# Designing a minibinder for a psyllid thioredoxin-like protein

The target is thioredoxin domain-containing protein 12-like, from Psyllidae: MFYRNVLAAVCVLCVVSCQGDLSRGFGGHINWKSLDAGLQAAKTSGKPLMVLIHKSYCAACHELSPKFAASPEIAELAPKFEMVNISDDEEPQDPKYAPDGDYVPRILYFGPQGEPKSQVFNAKSPQVYRHYYYDVPSIVQAMKSALN

The starting design is an 85-residue minibinder: GESERERYKRIVRKMEEILDKIEDVEETRAFKRHLRELLEAAKRSGTFTRAQLDNIILLLFGFYNEHPEYLDEDAAEAMEELFKL

Predicted starting complex, target first:
């Protein structure tokens, strides 16, 4: 009887942990969501989305993640967005999530109804890698721009 | 014109040139080792996929902008040429 209750609790915690732990080195203090959950949350909250797309093989992603995670300014801005973390097989097929190619990392911004904010990009990156960010100041600038 | 395979080979040769030109000091040693590993893996496959090229190009672009102190004029010029290919 007690074992059945403990096993049920462990199964629930395991499921919640797998679904809810989406930081992948980009900061566990940020409330990361899957794409579907983020889109739904944005419709309810009225917040824009910040969508981070990365892959396990990606060297530039591994260079960025500790800087992203350590930034107090990103941490302060993050609650103003629905923060979406997409890795590997989770990448959607819809071309609006790869407007200038499927390179990684990409950071993309959307309005609360899922409309692309294509005016928000890293002006310091090459034209074919417009949504690549290599440093925290450029990310912060884009986050601030996406709120206007 | 230049075939995609020939363009790929030219890009790879440029990446190897850049690897050799990045200053070899304690601060860059892990980065240069990682870059070498990526290049060798791509060369073993016999083809450079778009994902492999982007992986290396973006890594180098970040380095170029964040760590110019390890790049003399020749190294910086080689990187700038790569980013136009």
């Amino acid at each position: 009887m007690f074992y059945r209750n403990v096993l049920a609790a462990v199964c629930v915690l395991c499921v919640v942990s797998c679904q809810g732990d989406l930081s992948r080195g980009f900061g566990g203090h940020i409330n990361w969501k899957s794409l579907d959950a983020g889109l739904q949350a944005a419709k309810t909250s009225g917040k824009p989305l910040m969508v981070l797309i990365h892959k396990s093989y990606c060297a530039a992603c591994h260079e960025l993640s500790p800087k992203f995670a350590a930034s107090p300014e990103i941490a302060e801005l993050a609650p103003k967005f629905e923060m979406v973390n997409i890795s590997d097989d989770e990448e959607p097929q819809d071309p609006k999530y790869a407007p200038d190619g499927d390179y990684v990392p990409r950071i993309l911004y959307f309005g609360p109804q899922g409309e692309p904010k294509s005016q928000v990009f890293n002006a310091k990156s090459p034209q074919v890698y417009r949504h690549y960010y290599y440093d925290v100041p450029s990310i912060v600038q884009a986050m601030k721009s996406a709120l206007n | 014109g230049e075939s995609e395979r020939e363009r790929y080979k030219r890009i790879v040769r440029k990446m190897e040139e850049i690897l050799d030109k990045i200053e070899d000091v304690e601060e860059t040693r892990a980065f240069k080792r990682h870059l070498r590993e990526l290049l060798e893996a791509a060369k073993r496959s016999g083809t450079f996929t778009r994902a492999q090229l982007d992986n290396i190009i973006l890594l180098l672009f970040g380095f170029y902008n964040e760590h110019p102190e390890y790049l003399d004029e020749d190294a910086a010029e080689a990187m700038e040429e790569l980013f136009k290919l």

The site has two parts. On one side, target Y57 and C58 lead into a helix bearing A59, A60, H62 and E63. On the other, target loops present Y103, Y129, Y132 and Y134, along with P126 and the acidic D102 and D135. Binder helix 3 spans both.

All structures and outcomes here are computed predictions, and real binding may differ. Each round alters the parent sequence, the best design so far. Target residues are labelled as such, and all others are the binder's.

## Helix 3 and the tyrosine loops

Round 1 makes H34F, R50I and A51V. R50 forms a salt bridge with target D102, while H34 and A51 graze target A59 and Y57, respectively. Predicted binding is much weaker, and the binder has no reliable placement. Losing the salt bridge may contribute.

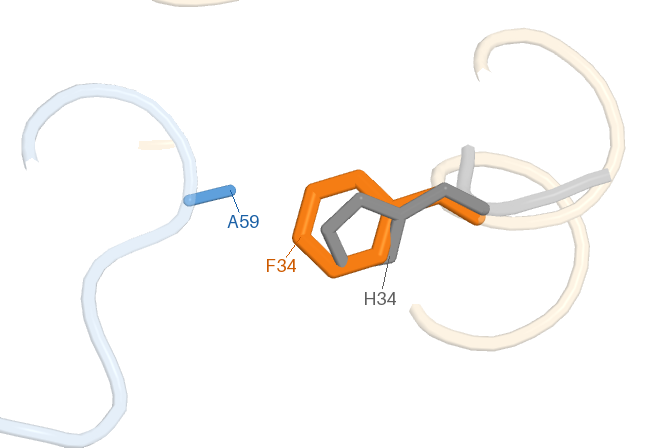
H34F overlaid on the parent's pose near target A59, with the old side chain gray, the new one orange and the target blue. Only one of the repeated predictions is pictured each time, with dashes for its possible hydrogen bonds; the text counts only contacts that most of the models share.

Round 2 combines D54V, N55L and L58W. D54 hydrogen-bonds to target Y129, N55 bonds to the backbone of target A59, and L58 nestles among target Y103, Y129 and Y132. The set is predicted to diminish binding sharply. No dependable complex emerges, perhaps because two polar side chains go and tryptophan needs more room.

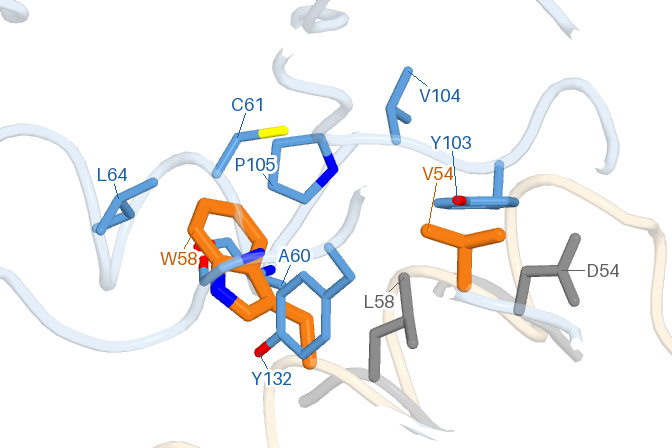
L58W and D54V overlaid on the parent's pose near target Y103, V104 and Y132.

Round 3 pairs K9E, away from the interface on helix 1, with N65H, where N65 rests on target Y134. Predicted binding is essentially unchanged. Histidine keeps that contact, so either side chain seems to serve. Neither change is kept.

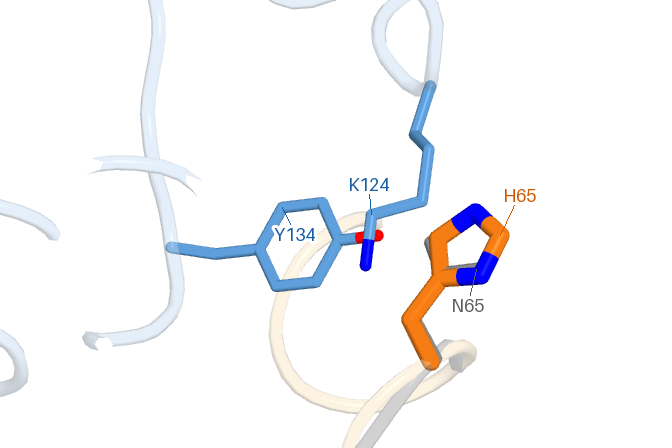
N65H beside target K124 and Y134.

Round 4 tries D54M and F61L. D54 lies against target Y103 and Y129, and F61 covers target K124, S125, P126, Y132 and Y134. Predicted binding is far weaker. M54 meets both tyrosines but loses the hydrogen bond, while L61 reaches target Y129 but leaves target K124, S125 and Y134. Either loss could matter.

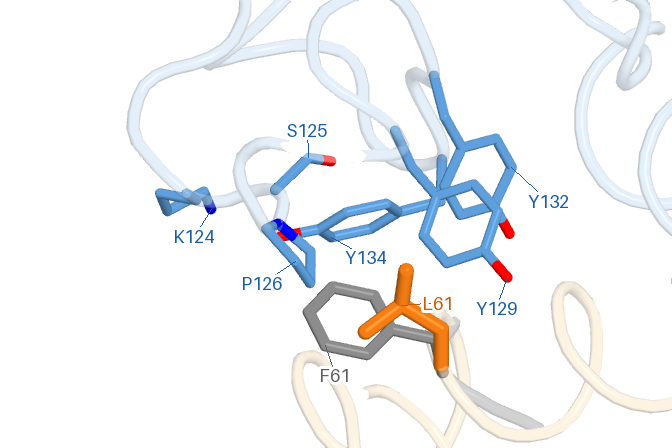
F61L among target P126, Y129, Y132 and Y134.

Round 5 introduces L58F, G62L and E66F. L58 sits in the tyrosine cluster, G62 skims target Y132 and Y134, and E66 leans on target Y134. Binding is expected to be much weaker, and the pose is uncertain. The larger side chains may crowd the loops.

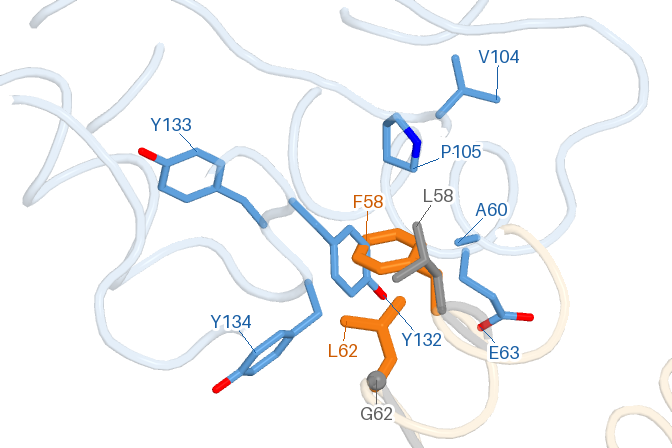
L58F and G62L overlaid on the parent's pose near target P105, Y132 and Y134.

## The start of the target helix and its surroundings

Round 6 makes N55D, N65H and L85V. N55 touches target Y57 and bonds to the backbone of target A59, N65 meets target Y134, and L85 has no lasting contact. Predicted binding is stronger, and all three changes enter the parent sequence.

D55 lies against target C58 and hydrogen-bonds to the backbones of target A59 and A60. F31 and H34 also gain bonds to target E63, while contacts at 65 and 85 stay as they were. A carboxylate suits the free backbone NH groups at the start of a helix, a plausible explanation, although N55D is not tested alone.

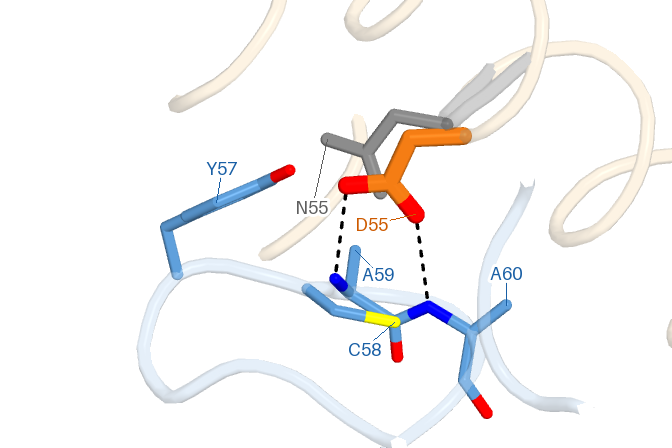
N55D beside target Y57, C58, A59 and A60.

Round 7 brings L38I, D55R and F61N. L38 grazes target A59, D55 caps the target helix, and F61 covers target S125, P126 and Y134. The changes are predicted to diminish binding greatly, leaving no trustworthy pose. Arginine probably cannot provide the cap, and asparagine lacks the ring's broad surface.

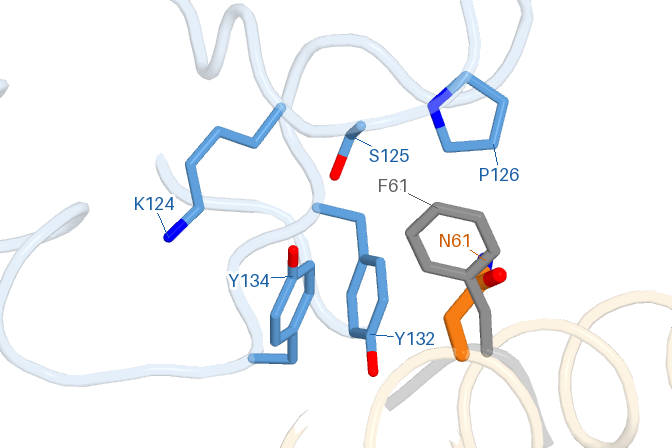
F61N overlaid on the parent's pose near target S125, P126 and Y134.

In round 8, A51M replaces a residue skimming target Y57, and L58I alters the leucine among the tyrosines. Predicted binding is far weaker. M51 brushes target K55 and I58 keeps leucine's partners, so the contacts do not explain the drop.

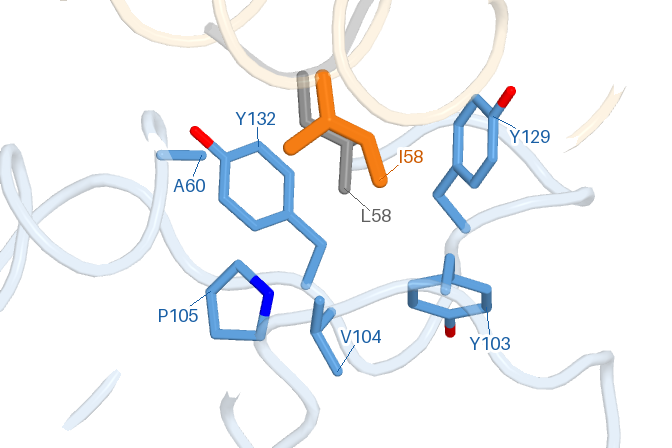
L58I among target Y103, Y129 and Y132.

Round 9 tests L38F, L59S and G62D. L59 presses on target A59 and E63, while L38 and G62 make only glancing contacts. Modelled binding is much weaker. D62 gains a hydrogen bond to target Y132, but F38 and S59 hold no stable contact, and F31 and H34 lose their bonds to target E63. Leucine at 59 may help seat helix 2.

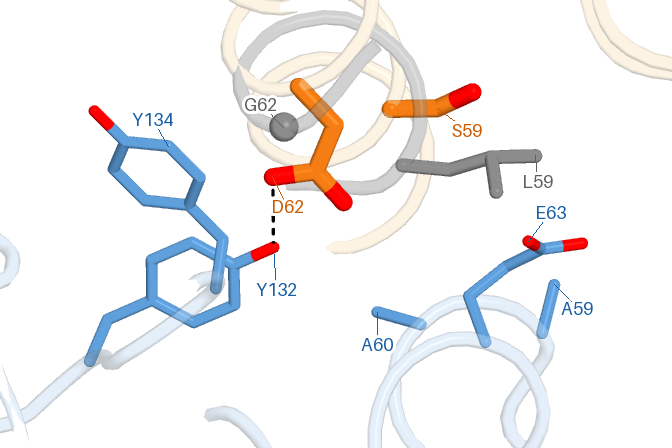
G62D and L59S near target A59, E63 and Y132.

Round 10 pairs H34R with D55E. H34 touches target A59, H62 and E63, and D55 supplies the helix cap. The pair is predicted to diminish binding steeply. R34 retains only target A59, and E55 loses the backbone bonds. Glutamate preserves the charge, so reach and geometry probably matter too.

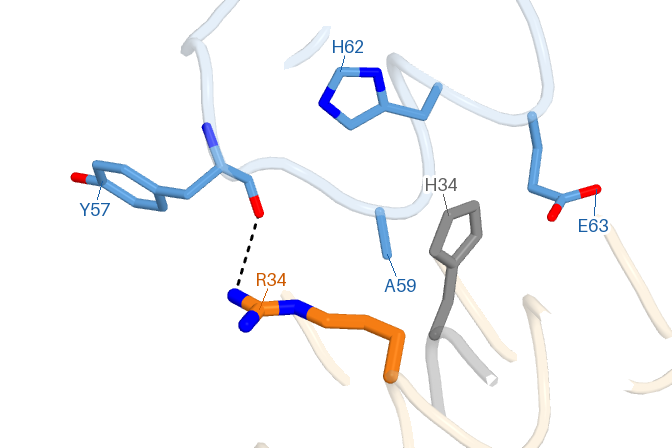
H34R near target A59, H62 and E63.

Round 11 makes L59F, at the contact with target A59 and E63, and F61N, over target S125, P126 and Y134. Predicted binding is much weaker. F59 keeps its partners, but helix 2 loses its bonds to target E63, and N61 meets only target P126 and Y132. Extra bulk at 59 and reduced surface at 61 may both cost.

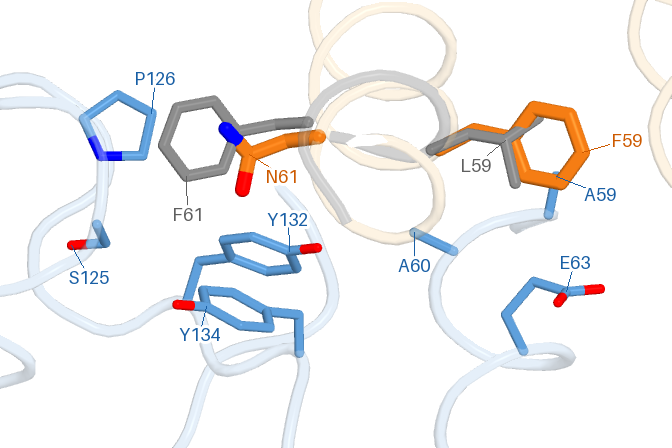
F61N and L59F near target A59, E63, P126 and Y134.

## Helices 2 and 3 across the site

Round 12 introduces A30S and L82V. A30 just reaches target E63, and L82 lies off the interface on helix 4. Together they are predicted to boost binding, and both join the parent sequence. S30 hydrogen-bonds to target E63, while V82 stays clear of the target. The new bond may explain the gain, though the two changes are not separated.

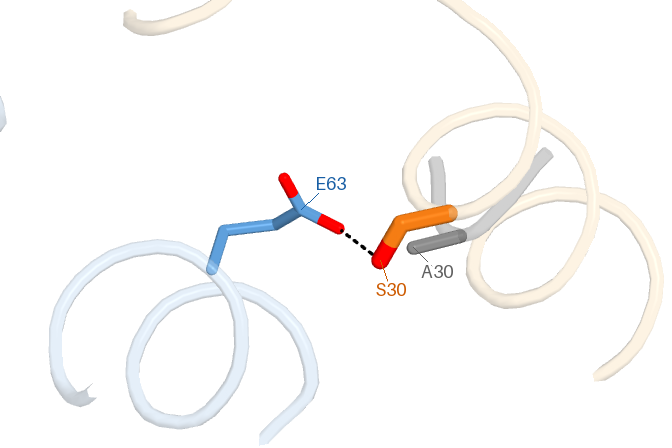
A30S beside target E63.

Round 13 combines F31S, A51G and D54H. The F31 backbone bonds to target E63, A51 skims target Y57, and D54 bonds to target Y129. Predicted binding is far weaker. Both bonds survive, but G51 loses touch and E66 leaves target Y134. The contacts explain little; serine and glycine might destabilize the binder's own helices.

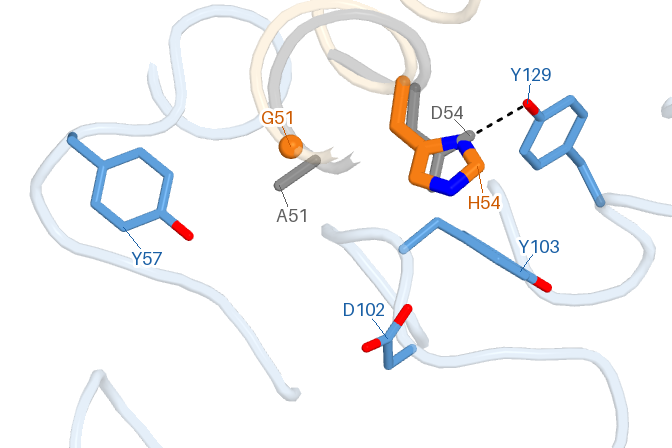
D54H and A51G near target Y57, D102, Y103 and Y129.

Round 14 tries D54Y, L58V and L59I. D54 and L58 share target Y103 and Y129, and L59 faces the target helix. Expected binding is much weaker, with no settled placement. Tyrosine may be too large, and beta-branched valine and isoleucine suit helices less well than leucine.

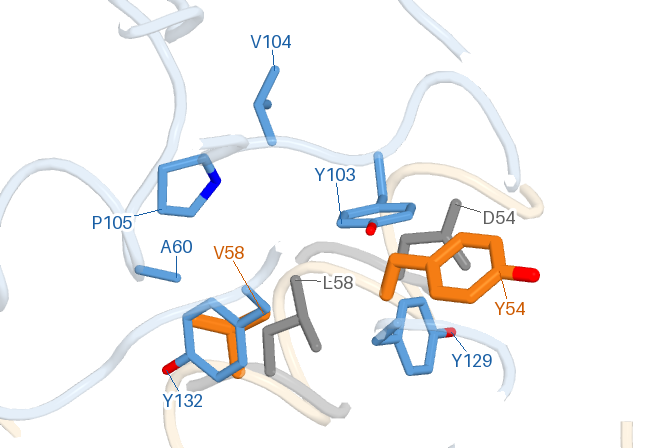
D54Y and L58V overlaid on the parent's pose near target Y103, Y129 and Y132.

Round 15 makes H34R, D55Q and I57M. H34 bonds to target E63, D55 caps the target helix, and I57 rests on target Y129. Predicted binding is weaker. R34 forms a salt bridge with target E63, Q55 bonds to the backbones of target A59, A60 and V104, and M57 keeps its partner, but F31 and L38 lose their contacts. Retaining the cap may be why the drop is smaller than in round 10.

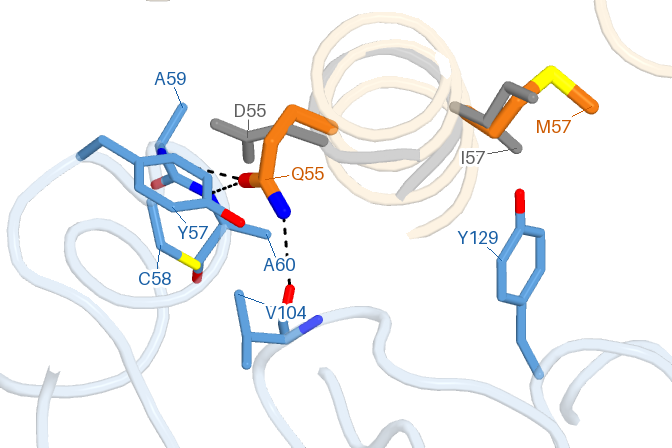
D55Q and I57M near target A59, A60, V104 and Y129.

Round 16 pairs I57L with E66K. I57 touches target Y129, and E66 lies against target Y134 and the like-charged D135. These changes are predicted to diminish binding greatly. Neither new residue holds a contact, and H34 leaves target A59. Lost packing seems to outweigh any relief of charge repulsion.

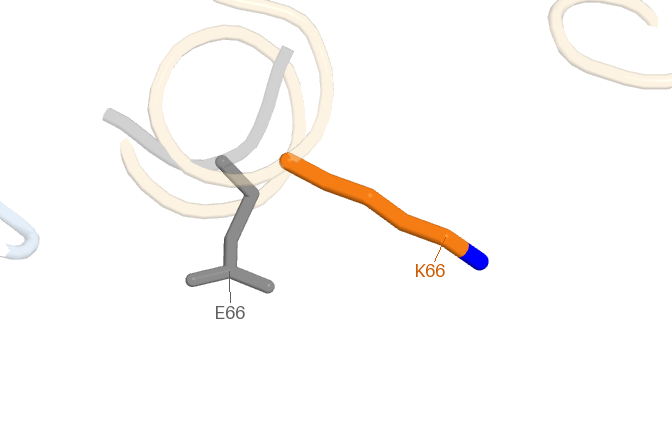
E66K, with the parent binder overlaid on the new pose.

Round 17 brings L38A, L59M and F61M. L38 and L59 both meet target A59, and F61 covers target S125, P126 and Y134. Computed binding is weaker. A38 loses contact, M59 trades target E63 for A60, and M61 touches only target P126 and Y132. Flexible methionines may only partly replace the original shapes.

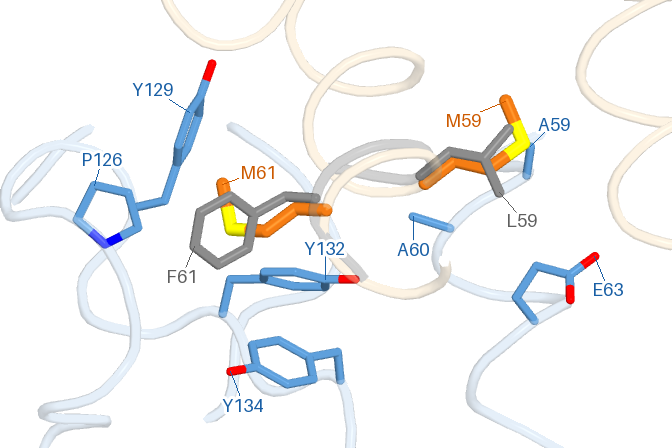
F61M and L59M near target A59, A60, P126 and Y132.

Round 18 places L58N in the tyrosine cluster and E66P at the contact with target Y134 and D135. Predicted binding is far weaker, and the binder cannot be placed reliably. Asparagine probably fits the nonpolar contact poorly, and proline may distort helix 3.

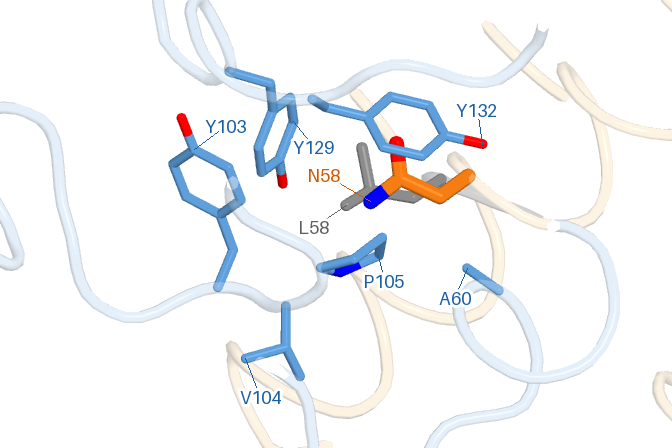
L58N overlaid on the parent's pose near target Y103, Y129 and Y132.

Round 19 tests D54K, L58H and L59F. D54 sits near target D102, L58 among the tyrosines, and L59 on target A59 and E63. The trio is predicted to diminish binding severely, and no clear pose results. Lysine could complement target D102, but replacing both leucines may overwhelm any benefit.

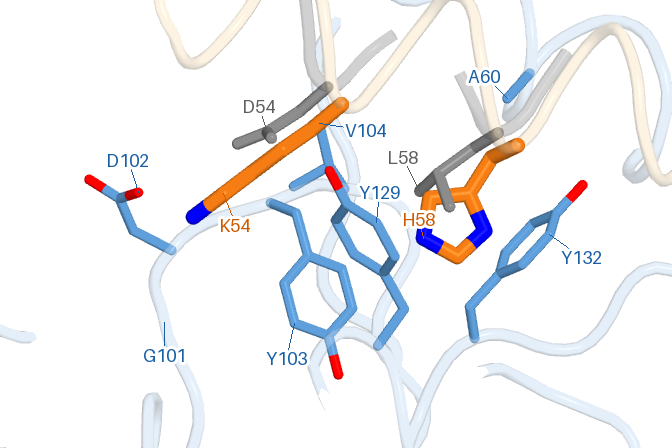
L58H and D54K overlaid on the parent's pose near target D102, Y103, Y129 and Y132.

## The whole interface

The best design comes from round 12: GESERERYKRIVRKMEEILDKIEDVEETRSFKRHLRELLEAAKRSGTFTRAQLDDIILLLFGFYHEHPEYLDEDAAEAMEEVFKV

It carries A30S, N55D, N65H, L82V and L85V. Its interface is modelled with confidence, and its predicted binding is far stronger than the starting design's.

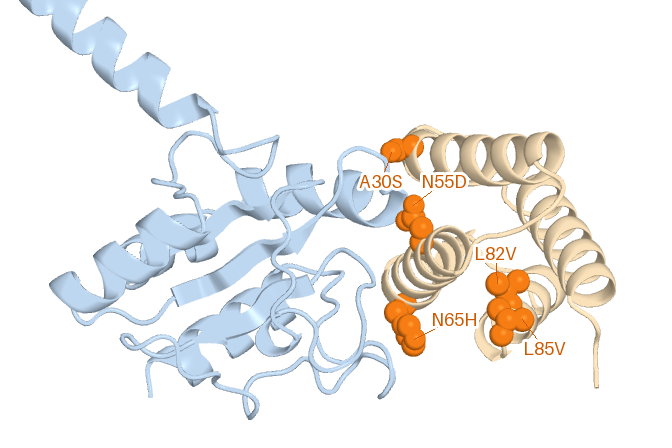
The final complex, with the target pale blue, the binder pale orange and side chains that differ from the start as orange spheres.

At the target helix, the predictions favor compact hydrogen-bonding side chains: aspartate at 55 for the backbones of target A59 and A60, and serine at 30 with histidine at 34 for target E63. Leucines at 38 and 59 supply nonpolar contact with target A59.

At the tyrosine loops, they favor isoleucine at 57, leucine at 58 and an aromatic ring at 61. D54 and E66 remain despite nearby target acids, and position 65 appears to accept asparagine or histidine.

Because changes come in groups, these preferences are inferences. The predictions argue against added bulk at 58, 59 or 62, polar replacements for the central nonpolar residues, longer side chains at 55, and charge reversals that sacrifice packing.